Mutating a nanobody against a DUF4224 domain-containing protein

The target, a DUF4224 domain-containing protein from Gammaproteobacteria: MTTPERRHDPNPAELRTGLTAEQRQAVETLEHFGWQLRFVRRPLFRDPIPVLFDRSGERYVVLQPDGTLDESQTLKLRD

The starting nanobody: EVQLVESGGRLVRTGGSLRLSCAASGLTFSIGEWSWFRQAPGKEREVVADISTDTGRTWHADFVKGRFTISRDNAKNTVYLQMNSLKPEDTAVYYCARLEFTGRKPSAHWGQGTQVTVSS

Predicted starting complex, target first:
Amino acid sequence: MTTPERRHDPNPAELRTGLTAEQRQAVETLEHFGWQLRFVRRPLFRDPIPVLFDRSGERYVVLQPDGTLDESQTLKLRD
Amino acid sequence: EVQLVESGGRLVRTGGSLRLSCAASGLTFSIGEWSWFRQAPGKEREVVADISTDTGRTWHADFVKGRFTISRDNAKNTVYLQMNSLKPEDTAVYYCARLEFTGRKPSAHWGQGTQVTVSS
């Protein structure tokens, strides 16, 4: 008997579990412009780290607990 | 403060063409995304097209694909919507919007809208 894989497509509410208020606001703003919350990293004992991709999937942004972009991981916007 | 001013909306006949413009002032950075939305009476606002300011990559909603073209002029902080083969169902208030990463927080700015009316 094989153990089921832990792969599943979380619904929007599952993805938003535990996001800070500032992160939720940033997600709503970005989704309005077609960015998609694709997954959330959940390190132990730390705030969640939501990751959003643009429509093409070629660019992404990573949000900090205060809703700002994480400069070390955010896709560089040219010019 | 950021201000967006749309212009170009007017009455046109079915099959006609129209170009909308939206100019921004007060931007802190030139990097962001432009979008056009529209809202017909009694309907929810819907996205029509968007364009990134840095790469020029565009997206158009299926209901306008092949008829409308978004473009931008970064030097003028202006976005355009060229509308061809207009239909009565394109009648709406058209809004430009700008997503800007001000201080690394995403922020959205909206214009007041410009009316487009397409008659038969």
């Amino acid at each position: 008997m094989t153990t089921p894989e832990r792969r599943h497509d979380p619904n929007p509410a599952e993805l938003r579990t535990g996001l800070t208020a500032e992160q939720r606001q940033a997600v709503e703003t970005l989704e309005h412009f077609g960015w998609q919350l694709r997954f959330v990293r959940r390190p132990l004992f730390r705030d969640p780290i939501p990751v959003l991709f643009d429509r093409s999937g070629e660019r992404y942004v990573v949000l900090q607990p205060d809703g700002t972009l994480d400069e070390s991981q955010t896709l560089k916007l040219r010019d | 403060e950021v201000q967006l001013v749309e212009s170009g909306g007017r009455l046109v006949r079915t099959g006609g063409s129209l170009r909308l413009s939206c100019a921004a002032s007060g931007l802190t950075f030139s990097i962001g995304e432009w979008s056009w939305f529209r809202q017909a009476p009694g309907k929810e606002r819907e996205v029509v097209a968007d364009i990134s300011t840095d790469t020029g990559r565009t997206w158009h909603a299926d209901f306008v694909k092949g008829r409308f073209t978004i473009s931008r002029d970064n030097a003028k902080n202006t976005v355009y919507l060229q509308m061809n083969s207009l239909k009565p169902e394109d009648t709406a208030v058209y809004y430009c919007a700008r997503l800007e990463f001000t201080g690394r927080k995403p922020s959205a700015h909206w214009g007041q809208g410009t009316q487009v009316t397409v008659s038969s």

All structures and binding outcomes here were computed, and none was measured at the bench. Numbering runs sequentially along each chain, with no antibody scheme.

The site centred on a hydrophobic patch formed by the target's Leu30, Phe33, Trp35 and Leu69. The nanobody's Ser35, Ala97, Leu99 and Ala108 surrounded target Phe33, while Phe101 and Pro106, in its CDR3 loop, covered target Leu30 and Leu69. Its framework residues Phe37 and Trp110 lay against target His32, and its CDR2 loop formed salt bridges with the target's Arg55, Glu58 and Arg59. Each round mutated the best nanobody so far, which I call the baseline.

Round 1 put aspartate in place of Glu33 in CDR1, and tyrosine in place of both Asp54 and Arg57 in CDR2. The predicted result was a loss of binding relative to the baseline. Asp33 paired with target Arg59 but gave up the glutamate's hydrogen bond and packing with target Trp35. The tyrosines removed the CDR2 salt bridges to target Arg59 and Glu58. Tyr57 rested on target Ser56, and Tyr54 found no lasting partner. Losing those charge pairs may have hurt, though the mutations were not separated.

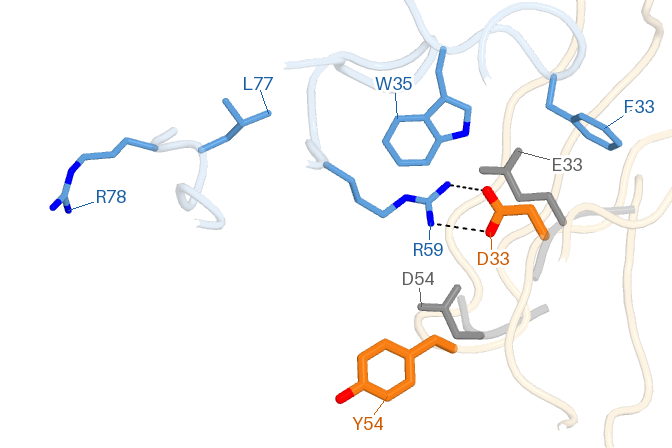
Aspartate in place of Glu33 and tyrosine in place of Asp54, with old side chains gray, new ones orange, and target residues including Trp35, Arg59 and Arg78 blue. The close-ups each come from a single predicted structure, whose polar contacts are dashed; a bond that most other predictions lack is treated as absent in the text.

In round 2, alanine in place of Gly32 had no appreciable effect on predicted binding. Neither version of this CDR1 residue kept a contact with the target, so the added methyl group apparently had nothing to engage. The baseline kept glycine.

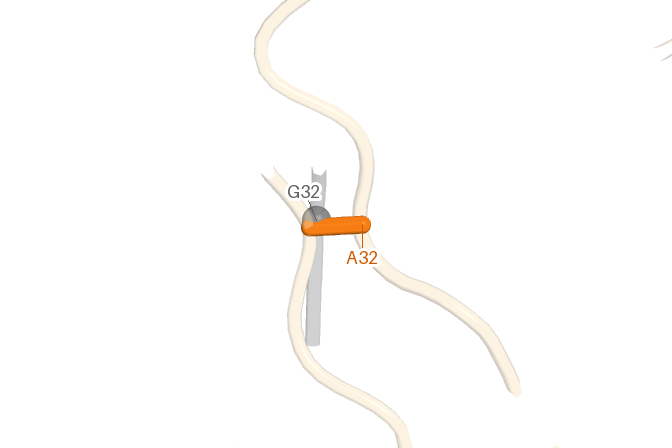
Alanine in place of Gly32, with no target residue near enough to draw.

Round 3 put leucine in place of Ala97, at the start of CDR3. According to the prediction, this variant bound far worse than the baseline. The alanine's methyl group had sat against target Phe33, and the mutant could not be placed reliably on the target. My inference is that the space beside that ring was too tight for leucine.

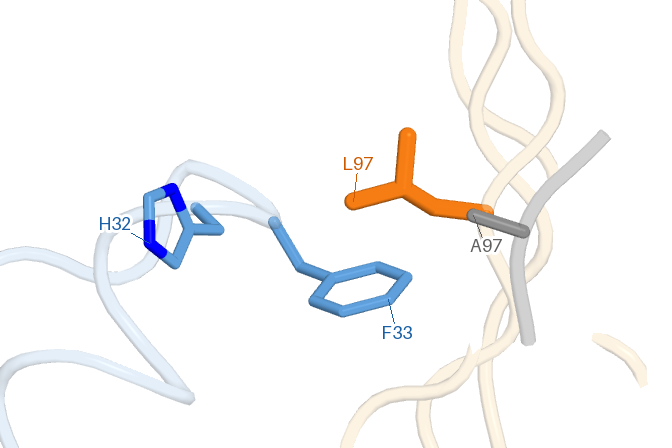
Leucine in place of Ala97, beside target His32 and Phe33.

Round 4 examined valine in place of Ala97, and the computed result was a loss relative to the baseline. Again, no trustworthy model of the complex emerged. Valine adds less bulk than leucine and cost less, which fits a size limit next to target Phe33. Alanine stayed.

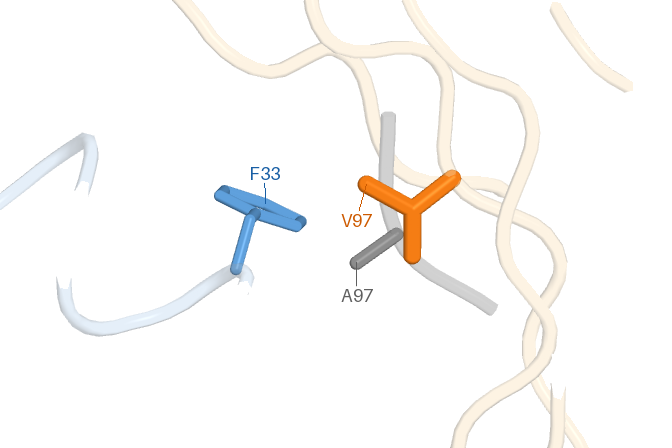
Valine in place of Ala97, beside target Phe33.

In round 5, aspartate in place of Ser30, with isoleucine in place of both Leu99 and Phe101, impaired predicted binding. Ser30 in CDR1 had only grazed target Asp79, whereas Leu99 had met target Phe33 and Phe101 had covered target Leu30 and Leu69. The mutant's placement was too uncertain to read new contacts. Isoleucine is hydrophobic but branches close to the backbone, so it may have fitted the patch poorly at either position.

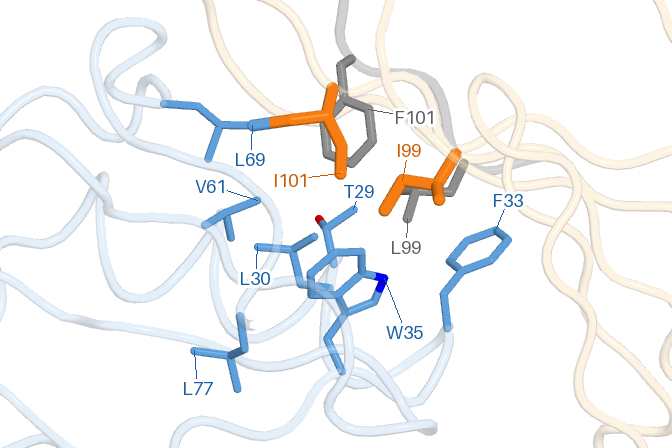
Isoleucine in place of Leu99 and Phe101, with target residues including Leu30, Phe33, Trp35 and Leu69.

Round 6 combined isoleucine in place of Asp54, valine in place of Phe101 and threonine in place of Pro106. The variant was predicted to bind far worse than the baseline, and its position on the target was unresolved. It lacked the charge that had paired with target Arg59, along with the rings that had covered target Leu30 and Leu69. Any of these losses could have contributed.

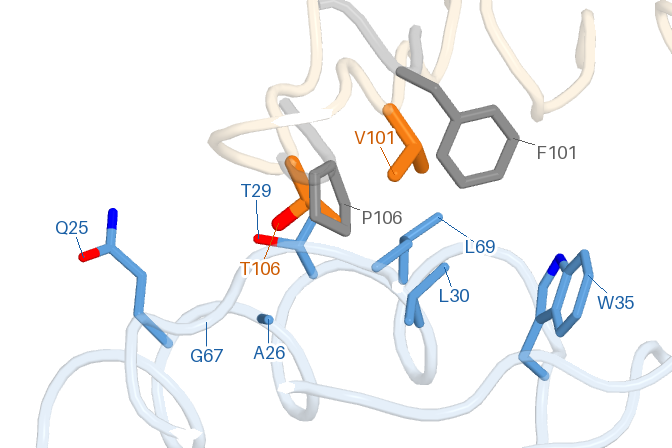
Threonine in place of Pro106 and valine in place of Phe101, near target Ala26, Leu30, Trp35 and Leu69.

Round 7 tested lysine in place of Ser107, and predicted binding came out level with the baseline. Both residues merely brushed target Thr29 from CDR3, so the new charge seemed to find no partner. Serine was retained.

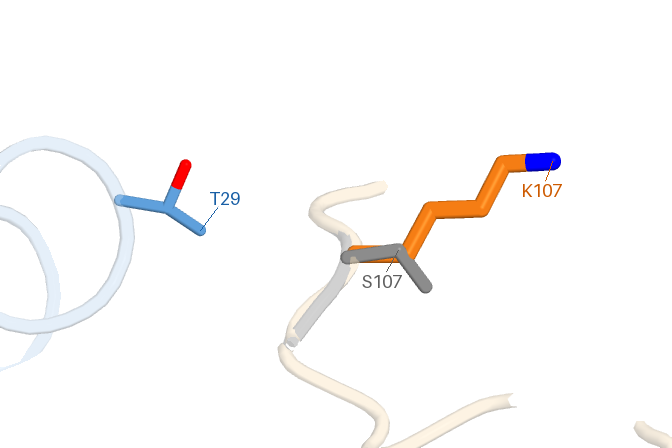
Lysine in place of Ser107, near target Thr29.

Round 8 introduced serine in place of Phe29, valine in place of Ile31 and glutamine in place of Glu33, all in CDR1. Together they improved predicted binding and became the new baseline. Gln33 kept the hydrogen bond to target Trp35 and added one to the backbone of target Phe33. An amide can donate a hydrogen bond where a charged carboxylate cannot, making glutamine a plausible contributor, although it was never tested alone.

Val31 gave up the isoleucine's contact with target Leu77 and only skimmed target Arg59, while position 29 had no stable contact before or after. Elsewhere in the nanobody, Ser52 gained a hydrogen bond to target Arg59, and Leu99 reached target Trp35.

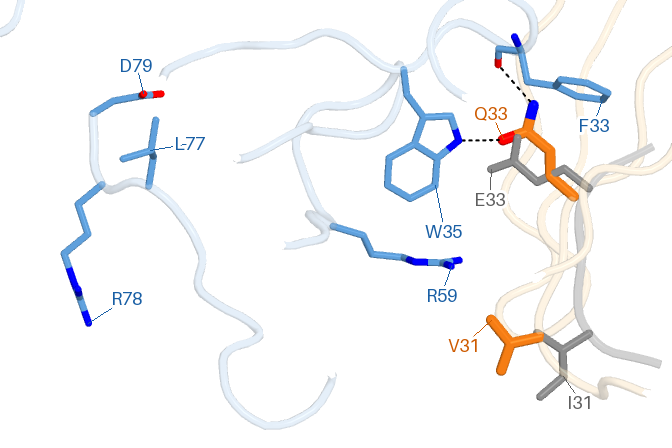
Glutamine in place of Glu33 and valine in place of Ile31, near target Phe33, Trp35, Arg59 and Leu77.

Round 9 put aspartate in place of Trp59, isoleucine in place of Leu99 and threonine in place of Lys105. According to the prediction, the variant bound far worse than the baseline. In CDR2, Asp59 still lay against target Arg55, but offered no broad ring and formed no salt bridge. Ile99 kept target Leu30 and Phe33 while trading target Trp35 for Thr29, and Thr105 loosened the contact with target Thr68. Isoleucine at 99 had again appeared in a losing variant, but the blame could lie with its companions.

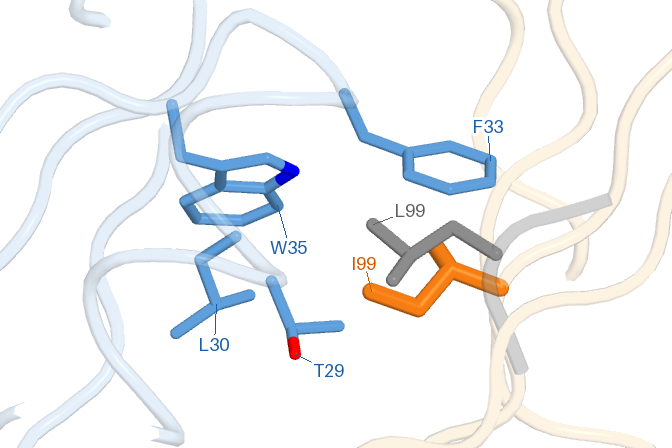
Isoleucine in place of Leu99, with target Thr29, Leu30, Phe33 and Trp35.

Round 10 examined asparagine in place of Arg57, and the computed result was parity with the baseline. A hydrogen bond replaced the salt bridge to target Glu58, suggesting that a neutral polar partner was enough there. The baseline kept arginine.

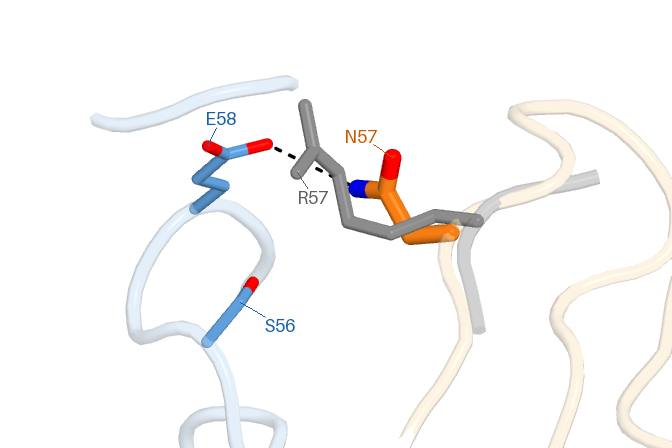
Asparagine in place of Arg57, with target Ser56 and Glu58.

In round 11, alanine in place of Thr55, tyrosine in place of Arg57 and proline in place of Ser107 weakened predicted binding. Tyr57 left target Glu58 for target Arg55 and Ser56. Nanobody position 55 still had no lasting contact, and Pro107 only brushed target Thr29, as serine had. Nearby, Arg104 lost its backbone hydrogen bond with target Leu69, and Pro106 came away from target Ala26 and Leu30. A second consecutive proline may have reshaped CDR3, though the tyrosine could also have been responsible.

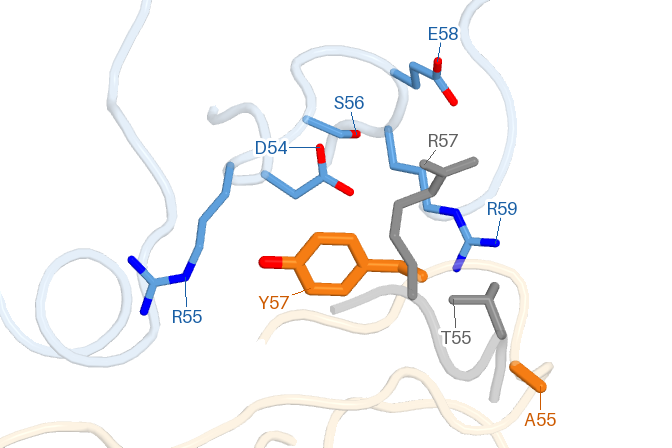
Tyrosine in place of Arg57 and alanine in place of Thr55, near target Arg55, Ser56, Glu58 and Arg59.

Round 12 combined asparagine in place of Arg57, valine in place of Arg104 and leucine in place of Lys105. This variant was predicted to bind worse than the baseline. Val104 preserved the backbone hydrogen bond with target Leu69 and the contact with target Thr68. However, Leu105 hardly reached that threonine, Asn57 hardly reached target Glu58, and Leu99 lost target Trp35. Since asparagine alone had been neutral, I suspect the swap of long, charged CDR3 side chains for hydrophobic ones.

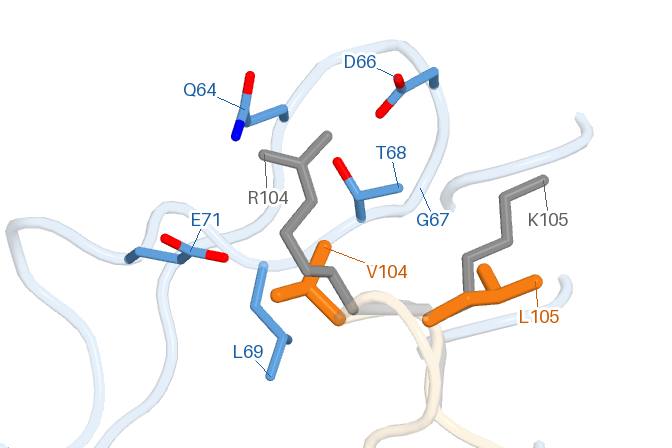
Valine in place of Arg104 and leucine in place of Lys105, near target Asp66, Thr68, Leu69 and Glu71.

Round 13 tested arginine in place of Lys105, valine in place of Pro106 and proline in place of Ala108. Computed binding was on a par with the baseline, which stayed unchanged. Val106 kept target Leu30 and exchanged target Ala26 for Leu69, while Pro108 kept target Phe33 and added target Thr29. Arg104 also gained hydrogen bonds to target Thr68 and Glu71. Against that, position 105 let go of target Thr68 and Leu99 lost target Leu30, so gains and losses may have cancelled.

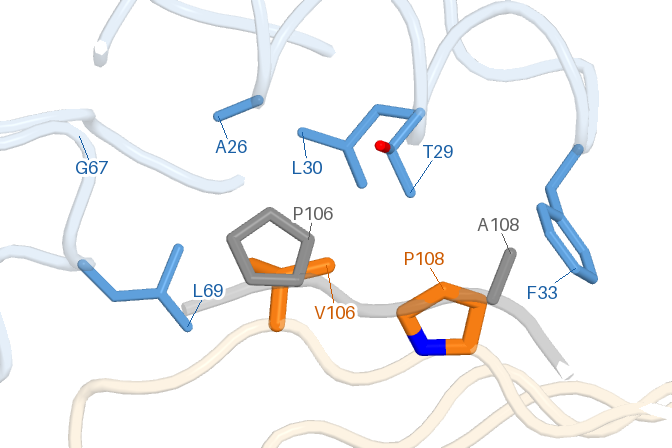
Valine in place of Pro106 and proline in place of Ala108, near target Thr29, Leu30, Phe33 and Leu69.

In round 14, glutamate in place of Asp50 made essentially no difference to predicted binding. The longer CDR2 side chain kept the salt bridge to target Arg55 and also lay against that residue, while Arg104 picked up a salt bridge with target Glu71. Either acid appeared to serve, and aspartate stayed.

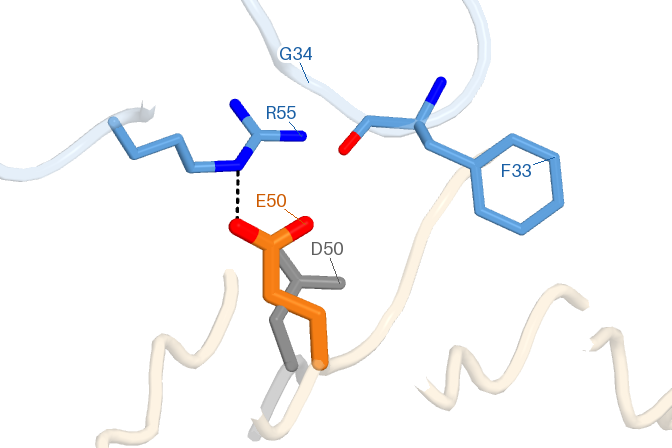
Glutamate in place of Asp50, with target Phe33, Gly34 and Arg55.

Round 15 put isoleucine in place of Pro106. According to the prediction, the variant bound better than the baseline, and it was carried forward. Proline had touched target Ala26 and Leu30, whereas isoleucine spanned target Leu30 and Leu69. Gly32 gained a backbone hydrogen bond to target Arg59, and Arg104 gained a hydrogen bond to target Thr68 and contact with target Glu71, although Lys105 left that threonine.

This gain belonged to a single mutation, probably because a larger aliphatic side chain better filled the space between the target's leucines. Valine had reached the same residues in round 13 without a gain, but it is smaller and came with other mutations.

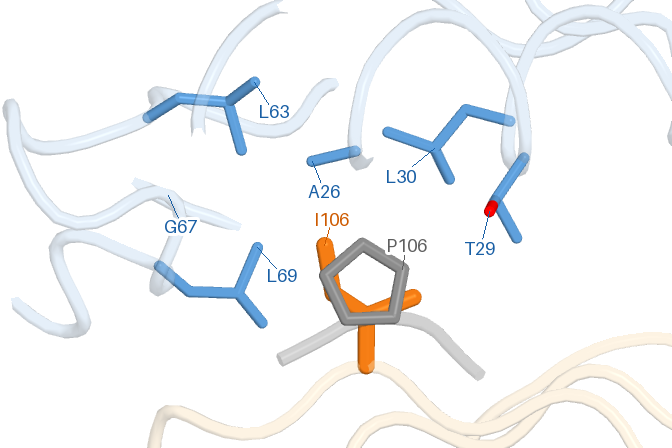
Isoleucine in place of Pro106, near target Ala26, Leu30, Leu63 and Leu69.

Round 16 examined alanine in place of Gly32, with aspartate in place of both Trp34 in CDR1 and Glu100 in CDR3. The predicted result was a gain, making this the new baseline. Ala32 kept the backbone hydrogen bond to target Arg59, and positions 34 and 100 had no persistent target contact in either form. Gln33 settled against target Phe33 and Ile106 against target Thr29, while Arg104 lost a salt bridge with target Asp66 and its packing against target Thr68. These contacts did not clearly explain the gain, which may have come indirectly through loop shape.

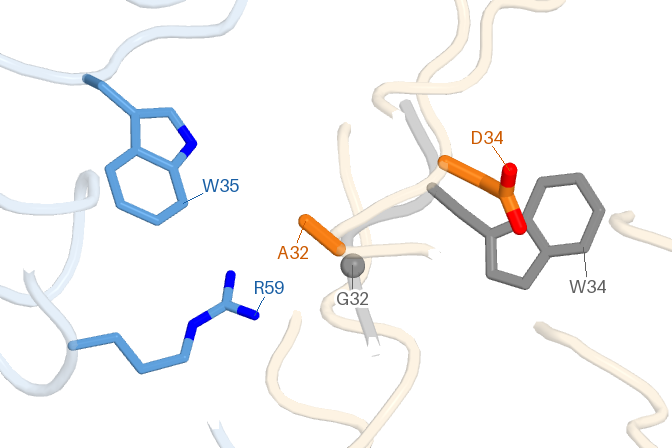
Alanine in place of Gly32 and aspartate in place of Trp34, with target Trp35 and Arg59.

In round 17, tryptophan in place of Leu99, asparagine in place of Phe101 and serine in place of Arg104 severely impaired predicted binding. Trp99 kept the leucine's partners and added target Leu69. Asn101 still met that residue and hydrogen-bonded to target Glu71, but no longer covered target Leu30, Trp35 or Val61. Ser104 lost the hydrogen bonds to target Thr68 and Leu69. CDR1 contacts shifted too, with Val31 reaching target Leu69 and Leu75 and Ala32 losing target Arg59. Putting a small polar residue on the hydrophobic patch was a likely cost, though it was not isolated.

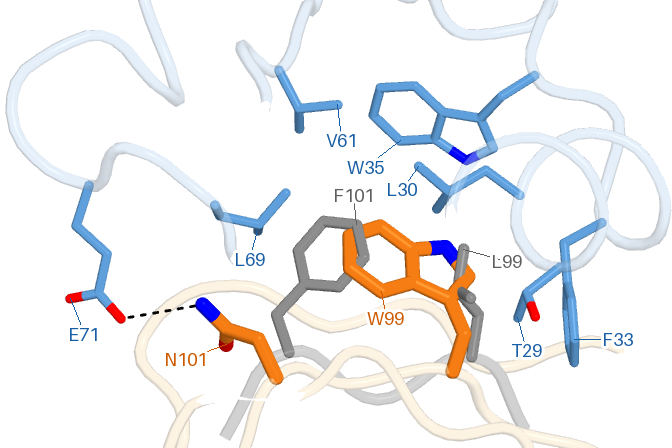
Tryptophan in place of Leu99 and asparagine in place of Phe101, near target Leu30, Phe33, Trp35, Val61, Leu69 and Glu71.

The best design overall came from round 16 and was predicted to bind far better than the start, with a confidently modelled interface. It carried Ser29, Val31 and Gln33 from round 8, Ile106 from round 15, and Ala32, Asp34 and Asp100 from round 16.

Its sequence: EVQLVESGGRLVRTGGSLRLSCAASGLTSSVAQDSWFRQAPGKEREVVADISTDTGRTWHADFVKGRFTISRDNAKNTVYLQMNSLKPEDTAVYYCARLDFTGRKISAHWGQGTQVTVSS

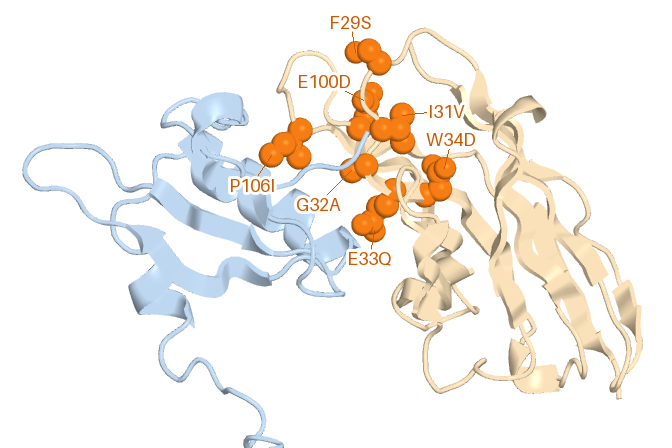
The final complex, with the target pale blue, the nanobody pale orange, and side chains that differ from the start as orange spheres.

For this target, the predictions favored closely fitted hydrophobic cover over its Leu30, Phe33, Trp35 and Leu69. On the nanobody, that meant a small alanine at 97 and a larger isoleucine at 106, both supported by single mutations, along with Leu99 and Phe101, which were only ever replaced in losing combinations. Phe37 and Trp110 met target His32 but were never varied.

Around that core, the predictions favored polar partners: glutamine at 33 for target Trp35 and the neighbouring backbone, either acid at 50 for target Arg55, aspartate at 54 for target Arg59, and arginine or asparagine at 57 for target Glu58. The best design also kept Trp59 against target Arg55 and Arg104 along target Thr68 and Leu69. The clearest thing to avoid was extra bulk at 97. On the weaker evidence of combined mutations, the predictions also disfavored isoleucine or tryptophan at 99, losing the ring at 59 or 101, removing the acid at 54, tyrosine at 57, and a short side chain at 104.